Tuning an antibody against a GyrI-like protein

The target is a GyrI-like domain-containing protein from Weissella confusa, possibly a single domain of it. Its site is built from loops and the neighbouring helices and strands, with an acidic stretch beside an arginine-rich one. The binder was an antibody Fv, with its VH and VL chains each numbered sequentially. All structures and binding outcomes here came from computational prediction, and none was measured.

Target sequence: MPPLLGDWTISRVAVERGAWTKDDFVFRLRMLIPDFVPIALAEKILLDAKSAGKAKLIDKVNIVKLPEKRVVQMLHVGPYDDEQISFDHIEMFLNEHQLTRTSQNHTEYYLNDARRIAPDRLKTVLEVEVAPK

Starting design: VH: EVQLQESGPSLVKPSQTLSLTCSVTGDSDIRSYWSWIRKFPGNKLEYMGYINFFGYKGYHPSLKSRISITRDTSKNQYYLQLNSVTTEDTATYYCARPSLGYWGQGTSVTVSS VL: DIVLTQSPATLSVTPGDSVSLSCRASQSIDYRLHWYQQKSHESPRLLIKYVPFSVSGIPSRFSGSGSGTDFTLSINSVETEDFGMYFCQQSYGDPRTFGGGTKLEIK

Modelled complex:
Amino acid sequence: MPPLLGDWTISRVAVERGAWTKDDFVFRLRMLIPDFVPIALAEKILLDAKSAGKAKLIDKVNIVKLPEKRVVQMLHVGPYDDEQISFDHIEMFLNEHQLTRTSQNHTEYYLNDARRIAPDRLKTVLEVEVAPK
Amino acid sequence: EVQLQESGPSLVKPSQTLSLTCSVTGDSDIRSYWSWIRKFPGNKLEYMGYINFFGYKGYHPSLKSRISITRDTSKNQYYLQLNSVTTEDTATYYCARPSLGYWGQGTSVTVSS
Amino acid sequence: DIVLTQSPATLSVTPGDSVSLSCRASQSIDYRLHWYQQKSHESPRLLIKYVPFSVSGIPSRFSGSGSGTDFTLSINSVETEDFGMYFCQQSYGDPRTFGGGTKLEIK
Repeated sequence: MPPLLGDWTISRVAVERGAWTKDDFVFRLRMLIPDFVPIALAEKILLDAKSAGKAKLIDKVNIVKLPEKRVVQMLHVGPYDDEQISFDHIEMFLNEHQLTRTSQNHTEYYLNDARRIAPDRLKTVLEVEVAPK
Repeated sequence: EVQLQESGPSLVKPSQTLSLTCSVTGDSDIRSYWSWIRKFPGNKLEYMGYINFFGYKGYHPSLKSRISITRDTSKNQYYLQLNSVTTEDTATYYCARPSLGYWGQGTSVTVSS
Repeated sequence: DIVLTQSPATLSVTPGDSVSLSCRASQSIDYRLHWYQQKSHESPRLLIKYVPFSVSGIPSRFSGSGSGTDFTLSINSVETEDFGMYFCQQSYGDPRTFGGGTKLEIK
């Protein structure tokens, strides 16, 4: 059992997309690498983990540098099933501020663990990439 | 598309255990949770409890001493057990994923000698 | 438990009338109030999820309003298929609870 001792990562591991069978649903997992971590060190750690077979899907993990993007975020408190209400609030905000989404996908930052937290107490940051209308 | 169907006995004797099954098709979302809700004669609804994909569960406090909600993820089935039933447990029982508006047809259960 | 009190218990109307159904919570539940319709021999149908937001596919004549402790479901120009039971439900507190229901019936 890994200790949860103030893991500094925000919510997600950056991973290569798995092969999903859902029709229009695309899903990726990401982990942010803090700027103070040299890229070469991160690559070394990942290579060592792949060589050791640390996890079933470790070979699908890659390190990528993402472009800067303009985003809108909202904290969603409650079940994942209810996220649409928070996205509706986001859409109201975008319309008020003359913004539009640039992607049909979004990013979620999981602030607590669904295995240990009641659905009504879950906290998830929802993030969408935006541009001016 | 998600479909839910409740199954189990329509008649149970007082003091016995009521056991119901919810069979779900089309659901593979690990973020889901599933609920048991019952409707008494006189149109009163009671939220009995829930279970999520990982086995985390919550129960209505008044039922906590005699309710059990479990699951079998390999069969995509969710189970309700209610021990020591009385005539006051006579109701239509629903399984649901309420946040998405998914409800089973309901199964009518009568508790009677 | 958070108690939801619905009024009136029965509301008799003629098709074409506009009506308002009340739900009052025993404590503030912010906007975490939902509305269901249940017709005879059918399962509950979700109309409003987190007041005031309507669920996709619900006729625009249904609208929710309110916050805190006082909530209203409005039906603008009742149609014959609208008769049945209406329940409010809260997801702010544990356990989740339903109101006692309002029966909407033809006059």

Each variant was built on the best design so far, called the baseline, and compared with it.

The first variant was VH D29Y + VH R31K + VL Y50W. VH D29 sat near the like-charged target D81, while VH R31 lay against target Y80 and formed salt bridges with E83 and E108. VL Y50 hydrogen-bonded to target D82 and touched I85. With these substitutions in place, the target was predicted to be engaged less well than by the baseline. The variant could not be placed reliably, so no single substitution could be blamed.

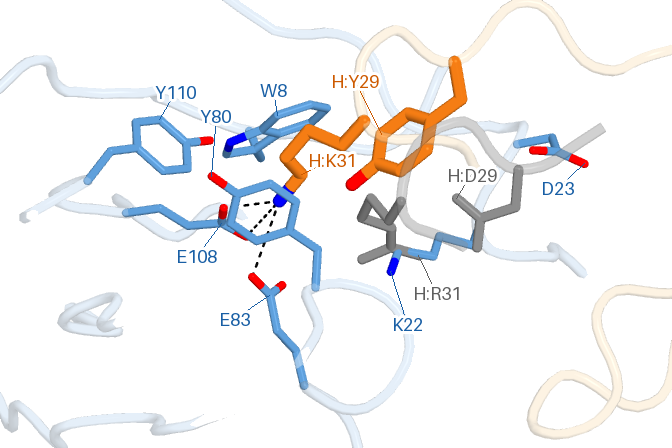
VH R31K and VH D29Y, with old side chains in gray, new ones in orange, and target residues including Y80, E83 and E108 in blue. The close-ups each come from a single predicted structure, whose polar contacts are dashed; the text counts only contacts that most of the models share.

Next came VL Y50W alone, replacing the CDR-L2 tyrosine that met target D82 and I85. Against the baseline, the predicted advantage went to the baseline. Again there was no trustworthy pose. Tryptophan was unfavourable in this particular background, but there were no contacts to show why.

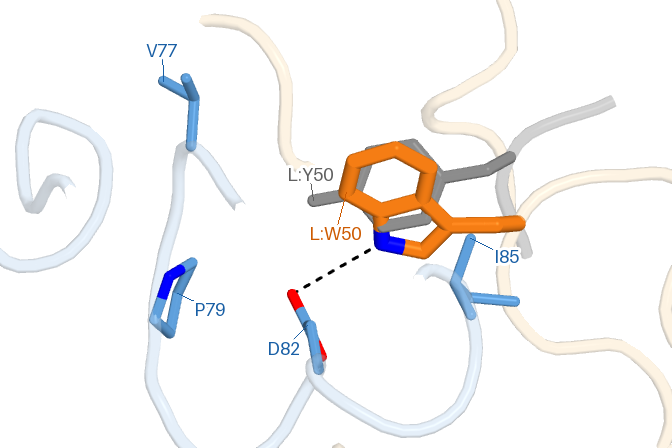
VL Y50W with target V77, P79, D82 and I85.

VH F54Y + VL Y31D followed. VH F54, in CDR-H2, rested on target A114 and R115, and VL Y31, in CDR-L1, had no lasting contact. This variant was a far stronger predicted binder and became the baseline. VH Y54 kept the same partners, VL D31 made no stable contact either, and VH S32 gained a hydrogen bond to target D81. These small changes did not explain so large a gain.

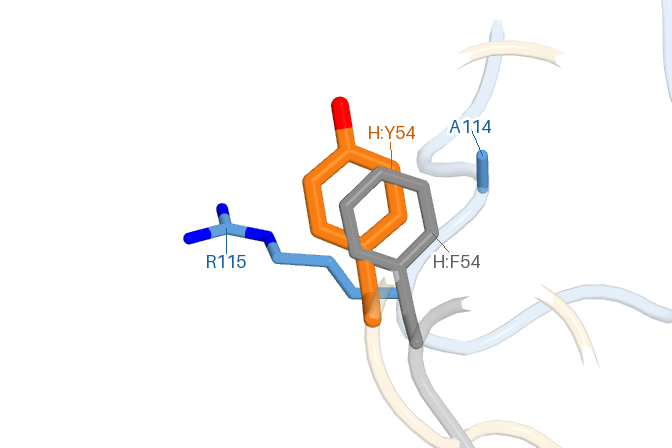
VH F54Y with target A114 and R115.

VH Y54N then replaced the new tyrosine lying on target A114 and R115. It strengthened predicted binding and was carried forward. The asparagine hydrogen-bonded to the backbone of target A114, while VH N52 lost its own bond there. VH Y33 shifted from target P119 toward D81, and VH D29 came against target K22. A small amide may suit this loop's exposed backbone better than a ring does.

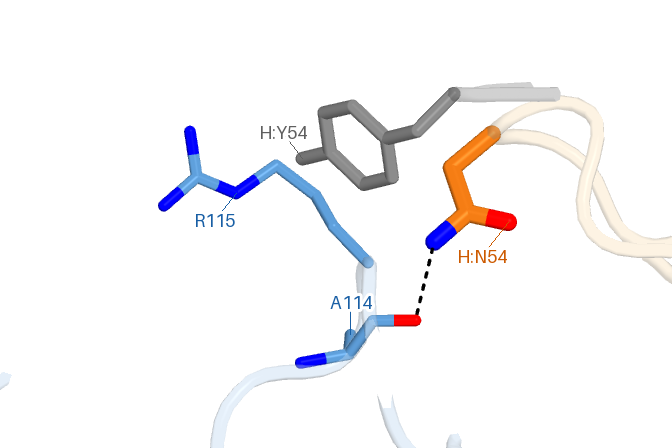
VH Y54N with target A114 and R115.

In VH D27T + VL F53E, the outgoing VH D27 sat near the like-charged target D23, and VL F53 lay across target I85, H89 and M92. With the pair in place, modelled binding was weaker than the baseline's. VH T27 hydrogen-bonded to target D23. VL E53 still touched target I85 and hydrogen-bonded to H89, but lost M92, and VH D29 lost target K22. Putting a charge on a partly hydrophobic surface may have cost more than the new bonds returned.

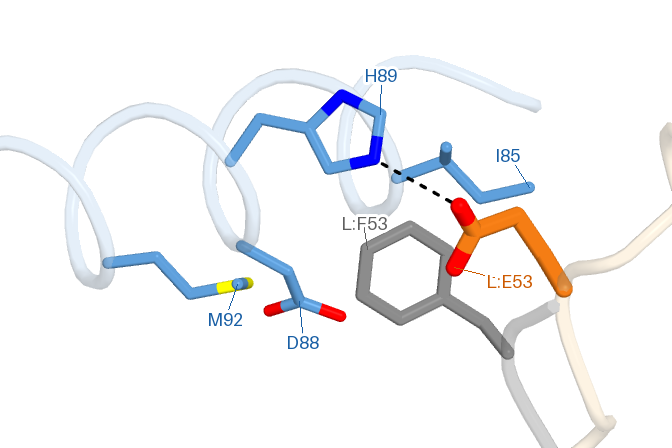
VL F53E with target I85, D88, H89 and M92.

VH D29I + VL R96K altered two salt-bridging residues. VH D29 paired with target K22, though still close to D81, and VL R96, in CDR-L3, paired with target D120. The computed comparison favoured the baseline by a wide margin. VL K96 kept its bridge, while VH I29 made no lasting contact. VH R31 lost target W8, Y80 and E83 and paired with D23 instead. That displacement was a plausible cause, though it could not be traced to either substitution.

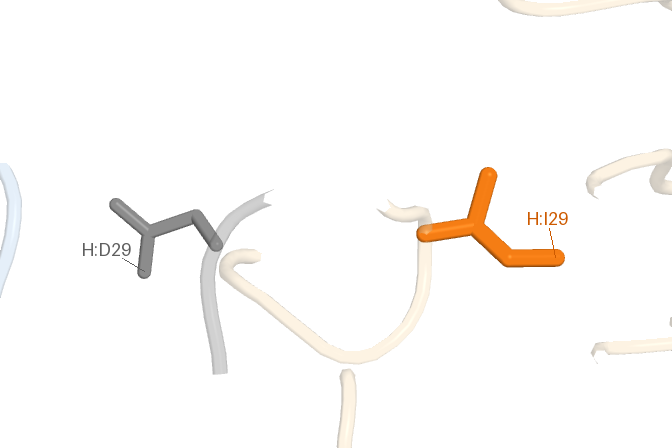
VH D29I, with the old binder laid onto the new pose and no target residue near enough to draw.

VH S28K changed a CDR-H1 serine that only grazed target D23. The variant was predicted to be about as effective a binder as the baseline, which stayed. The lysine found no steady partner, suggesting that a nearby acid is not enough to secure a salt bridge at the edge of an interface.

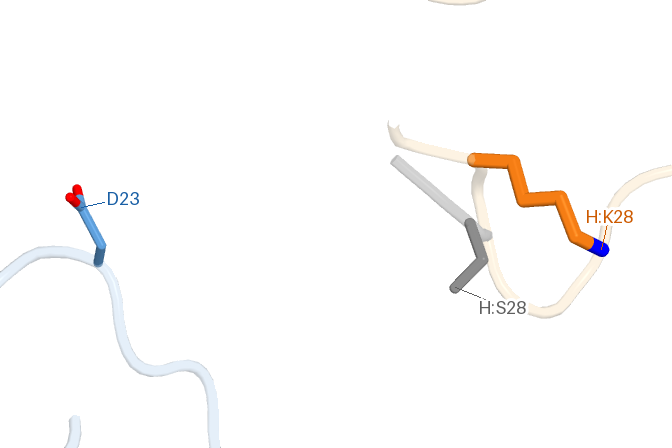
VH S28K with target D23.

VH Y56N + VL Y50S exchanged a tyrosine in each chain. VH Y56 covered target I117, A118 and P119, and VL Y50 met target D82 and I85. Together the substitutions greatly weakened predicted binding, and no reliable pose emerged. Small polar side chains probably could not replace the broad packing of the rings, though their separate effects were unknown.

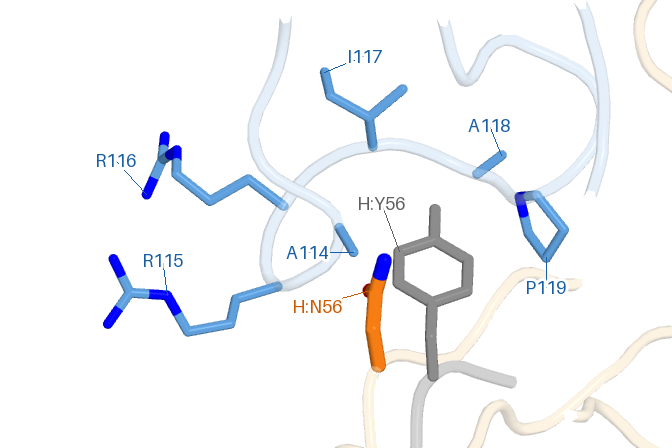
VH Y56N with the target stretch from A114 to P119.

The next variant was VH N52I + VH S99Y. VH N52 touched target P119, and VH S99, in CDR-H3, sat against target D81 and hydrogen-bonded to it. With these in place, the target was predicted to be engaged far less well than by the baseline. The complex could not be modelled with confidence. Crowding by the tyrosine or lost polarity at VH 52 were possible explanations.

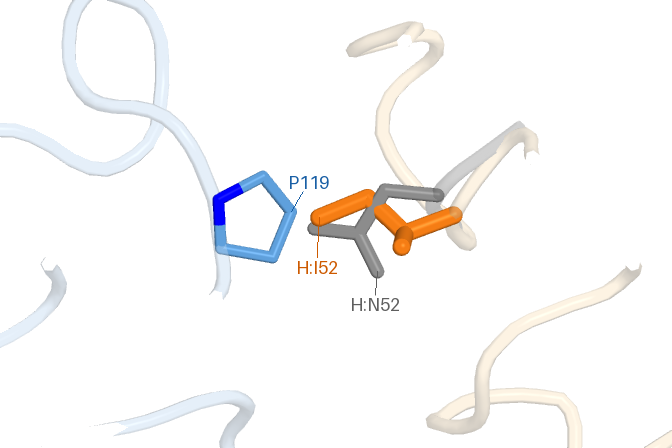
VH N52I with target P119, the variant laid onto the earlier design's pose.

Then came VH D29G + VL Y50W + VL P52Y. VH D29 lay between its partner, target K22, and the like-charged D81. VL Y50 met target D82 and I85, and VL P52 had no steady contact. The predicted advantage went to the variant, which became the baseline. VL W50 kept the tyrosine's contacts and also reached target H76, while VH G29 and VL Y52 made no lasting ones. VH S28 hydrogen-bonded to target D23, VH N52 regained the A114 backbone, and VH Y33 returned to P119.

The K22 salt bridge was evidently dispensable. Since VL Y50W alone had lowered predicted binding earlier, its value probably depended on the surrounding sequence. Glycine and the removal of a proline may have let the loops settle differently, but neither was tested alone.

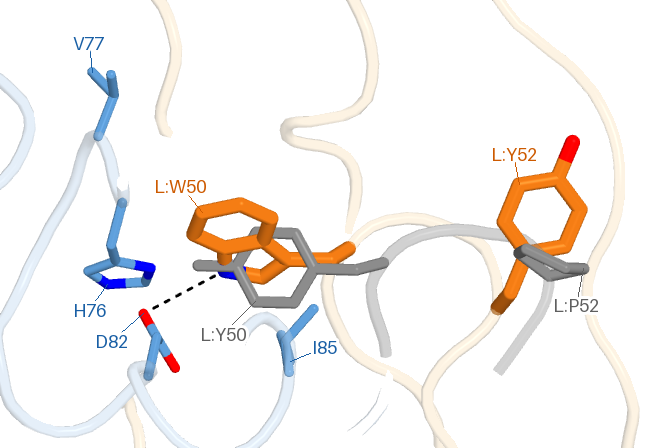
VL Y50W and VL P52Y with target H76, V77, D82 and I85.

In VH Y56R + VH L100F + VL Y92D, the original VH Y56 lay along target R115 to A118, VH L100 touched target D81, and VL Y92 brushed target R121. This variant was a weaker predicted binder than the baseline. Yet VH R56 kept its neighbours and hydrogen-bonded to the target R116 backbone, VH F100 still touched target D81, and VL D92 formed a salt bridge with target R121. The contacts did not explain the loss, although an arginine beside the target's arginines may have been repelled.

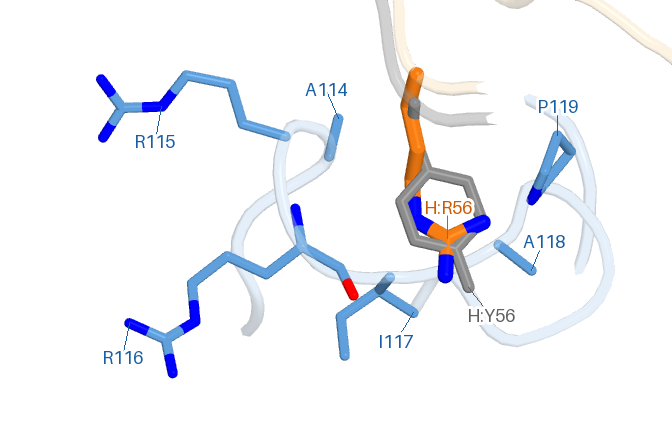
VH Y56R with target A114 to P119, including R115 and R116.

VH S28L replaced the serine that was now hydrogen-bonded to target D23. It left predicted binding about where it was, and the baseline was kept. The leucine made no stable contact. As with lysine, this suggested that the position contributed little.

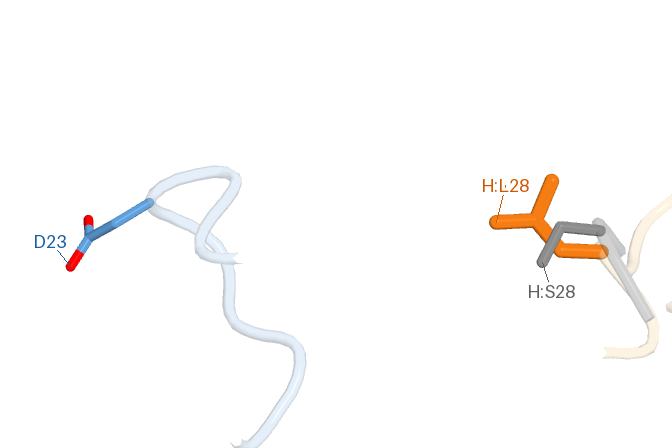
VH S28L with target D23.

VL W50Y + VL F53E changed the CDR-L2 rings. VL W50 touched target H76, D82 and I85, and VL F53 rested on target Q84 and I85. With both in place, modelled binding was weaker than the baseline's. VL Y50 kept target D82 and I85 but lost H76, and VL E53 again hydrogen-bonded to target H89 while touching I85. Both variants carrying this glutamate had fared worse, which pointed to a preference for the ring without isolating it.

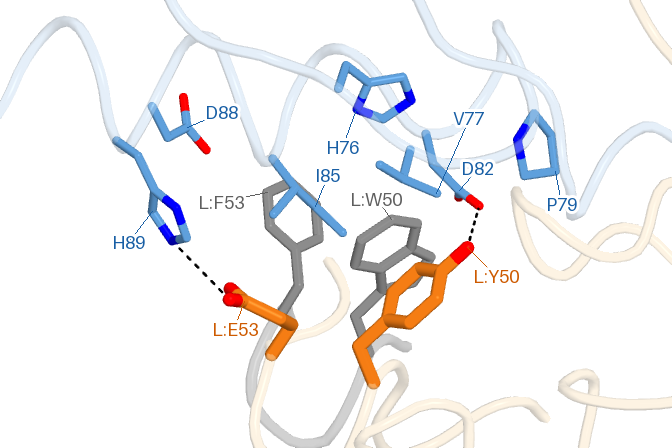
VL W50Y and VL F53E with target residues including H76, D82, I85 and H89.

VH Y33F + VH N52D + VH Y56F involved residues that, respectively, lay on target P79 and P119, hydrogen-bonded to the A114 backbone, and covered R115 to A118. The predicted comparison was roughly a tie, so the baseline stood. The phenylalanines kept most of the packing, while VH D52 lost the hydrogen bond and only skimmed the target. The rings seemed to matter more than their hydroxyls.

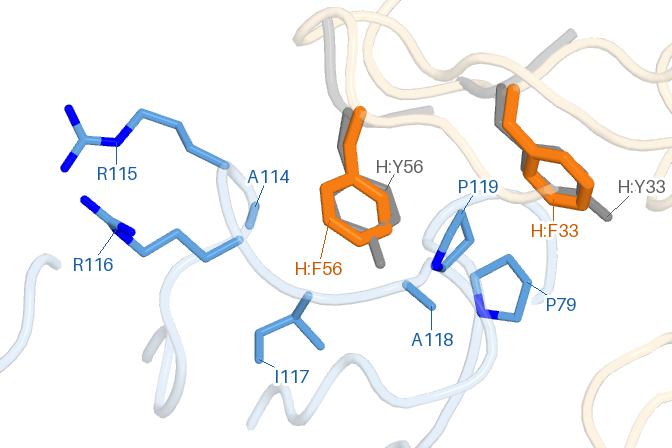
VH Y56F and VH Y33F with target P79 and A114 to P119.

The best design overall carried VH D29G + VH F54N + VL Y31D + VL Y50W + VL P52Y. It was predicted to bind far better than the start, with moderate confidence in the modelled interface.

Final design: VH: EVQLQESGPSLVKPSQTLSLTCSVTGDSGIRSYWSWIRKFPGNKLEYMGYINFNGYKGYHPSLKSRISITRDTSKNQYYLQLNSVTTEDTATYYCARPSLGYWGQGTSVTVSS VL: DIVLTQSPATLSVTPGDSVSLSCRASQSIDDRLHWYQQKSHESPRLLIKWVYFSVSGIPSRFSGSGSGTDFTLSINSVETEDFGMYFCQQSYGDPRTFGGGTKLEIK

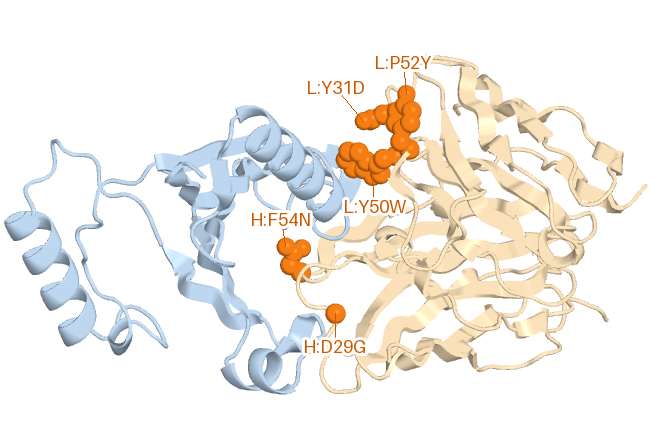
The final complex, with the target in pale blue, the binder in pale orange and the side chains that differ from the start as orange spheres.

For this target, the predictions favoured positive charges facing its acids: VH R31 at target E83 and E108, VH R97 at D81, VL K49 at D82 and VL R96 at D120. They favoured aromatic rings at VH 33 over target P79 and P119, at VH 56 along R116 to A118, and at VL 50 and VL 53 around I85, with tryptophan at VL 50 helpful only in combination. Asparagine was preferred to tyrosine at VH 54, and the best design kept small polar residues at VH 52 and VH 99, while VH 28 was tolerant.

The predictions argued against shrinking the rings at VH 56 and VL 50, putting a charge at VH 56 or VL 53, adding bulk at VH 29 or VH 99, and dislodging VH R31. Those cautions all came from combined substitutions, so they are less certain for any one position.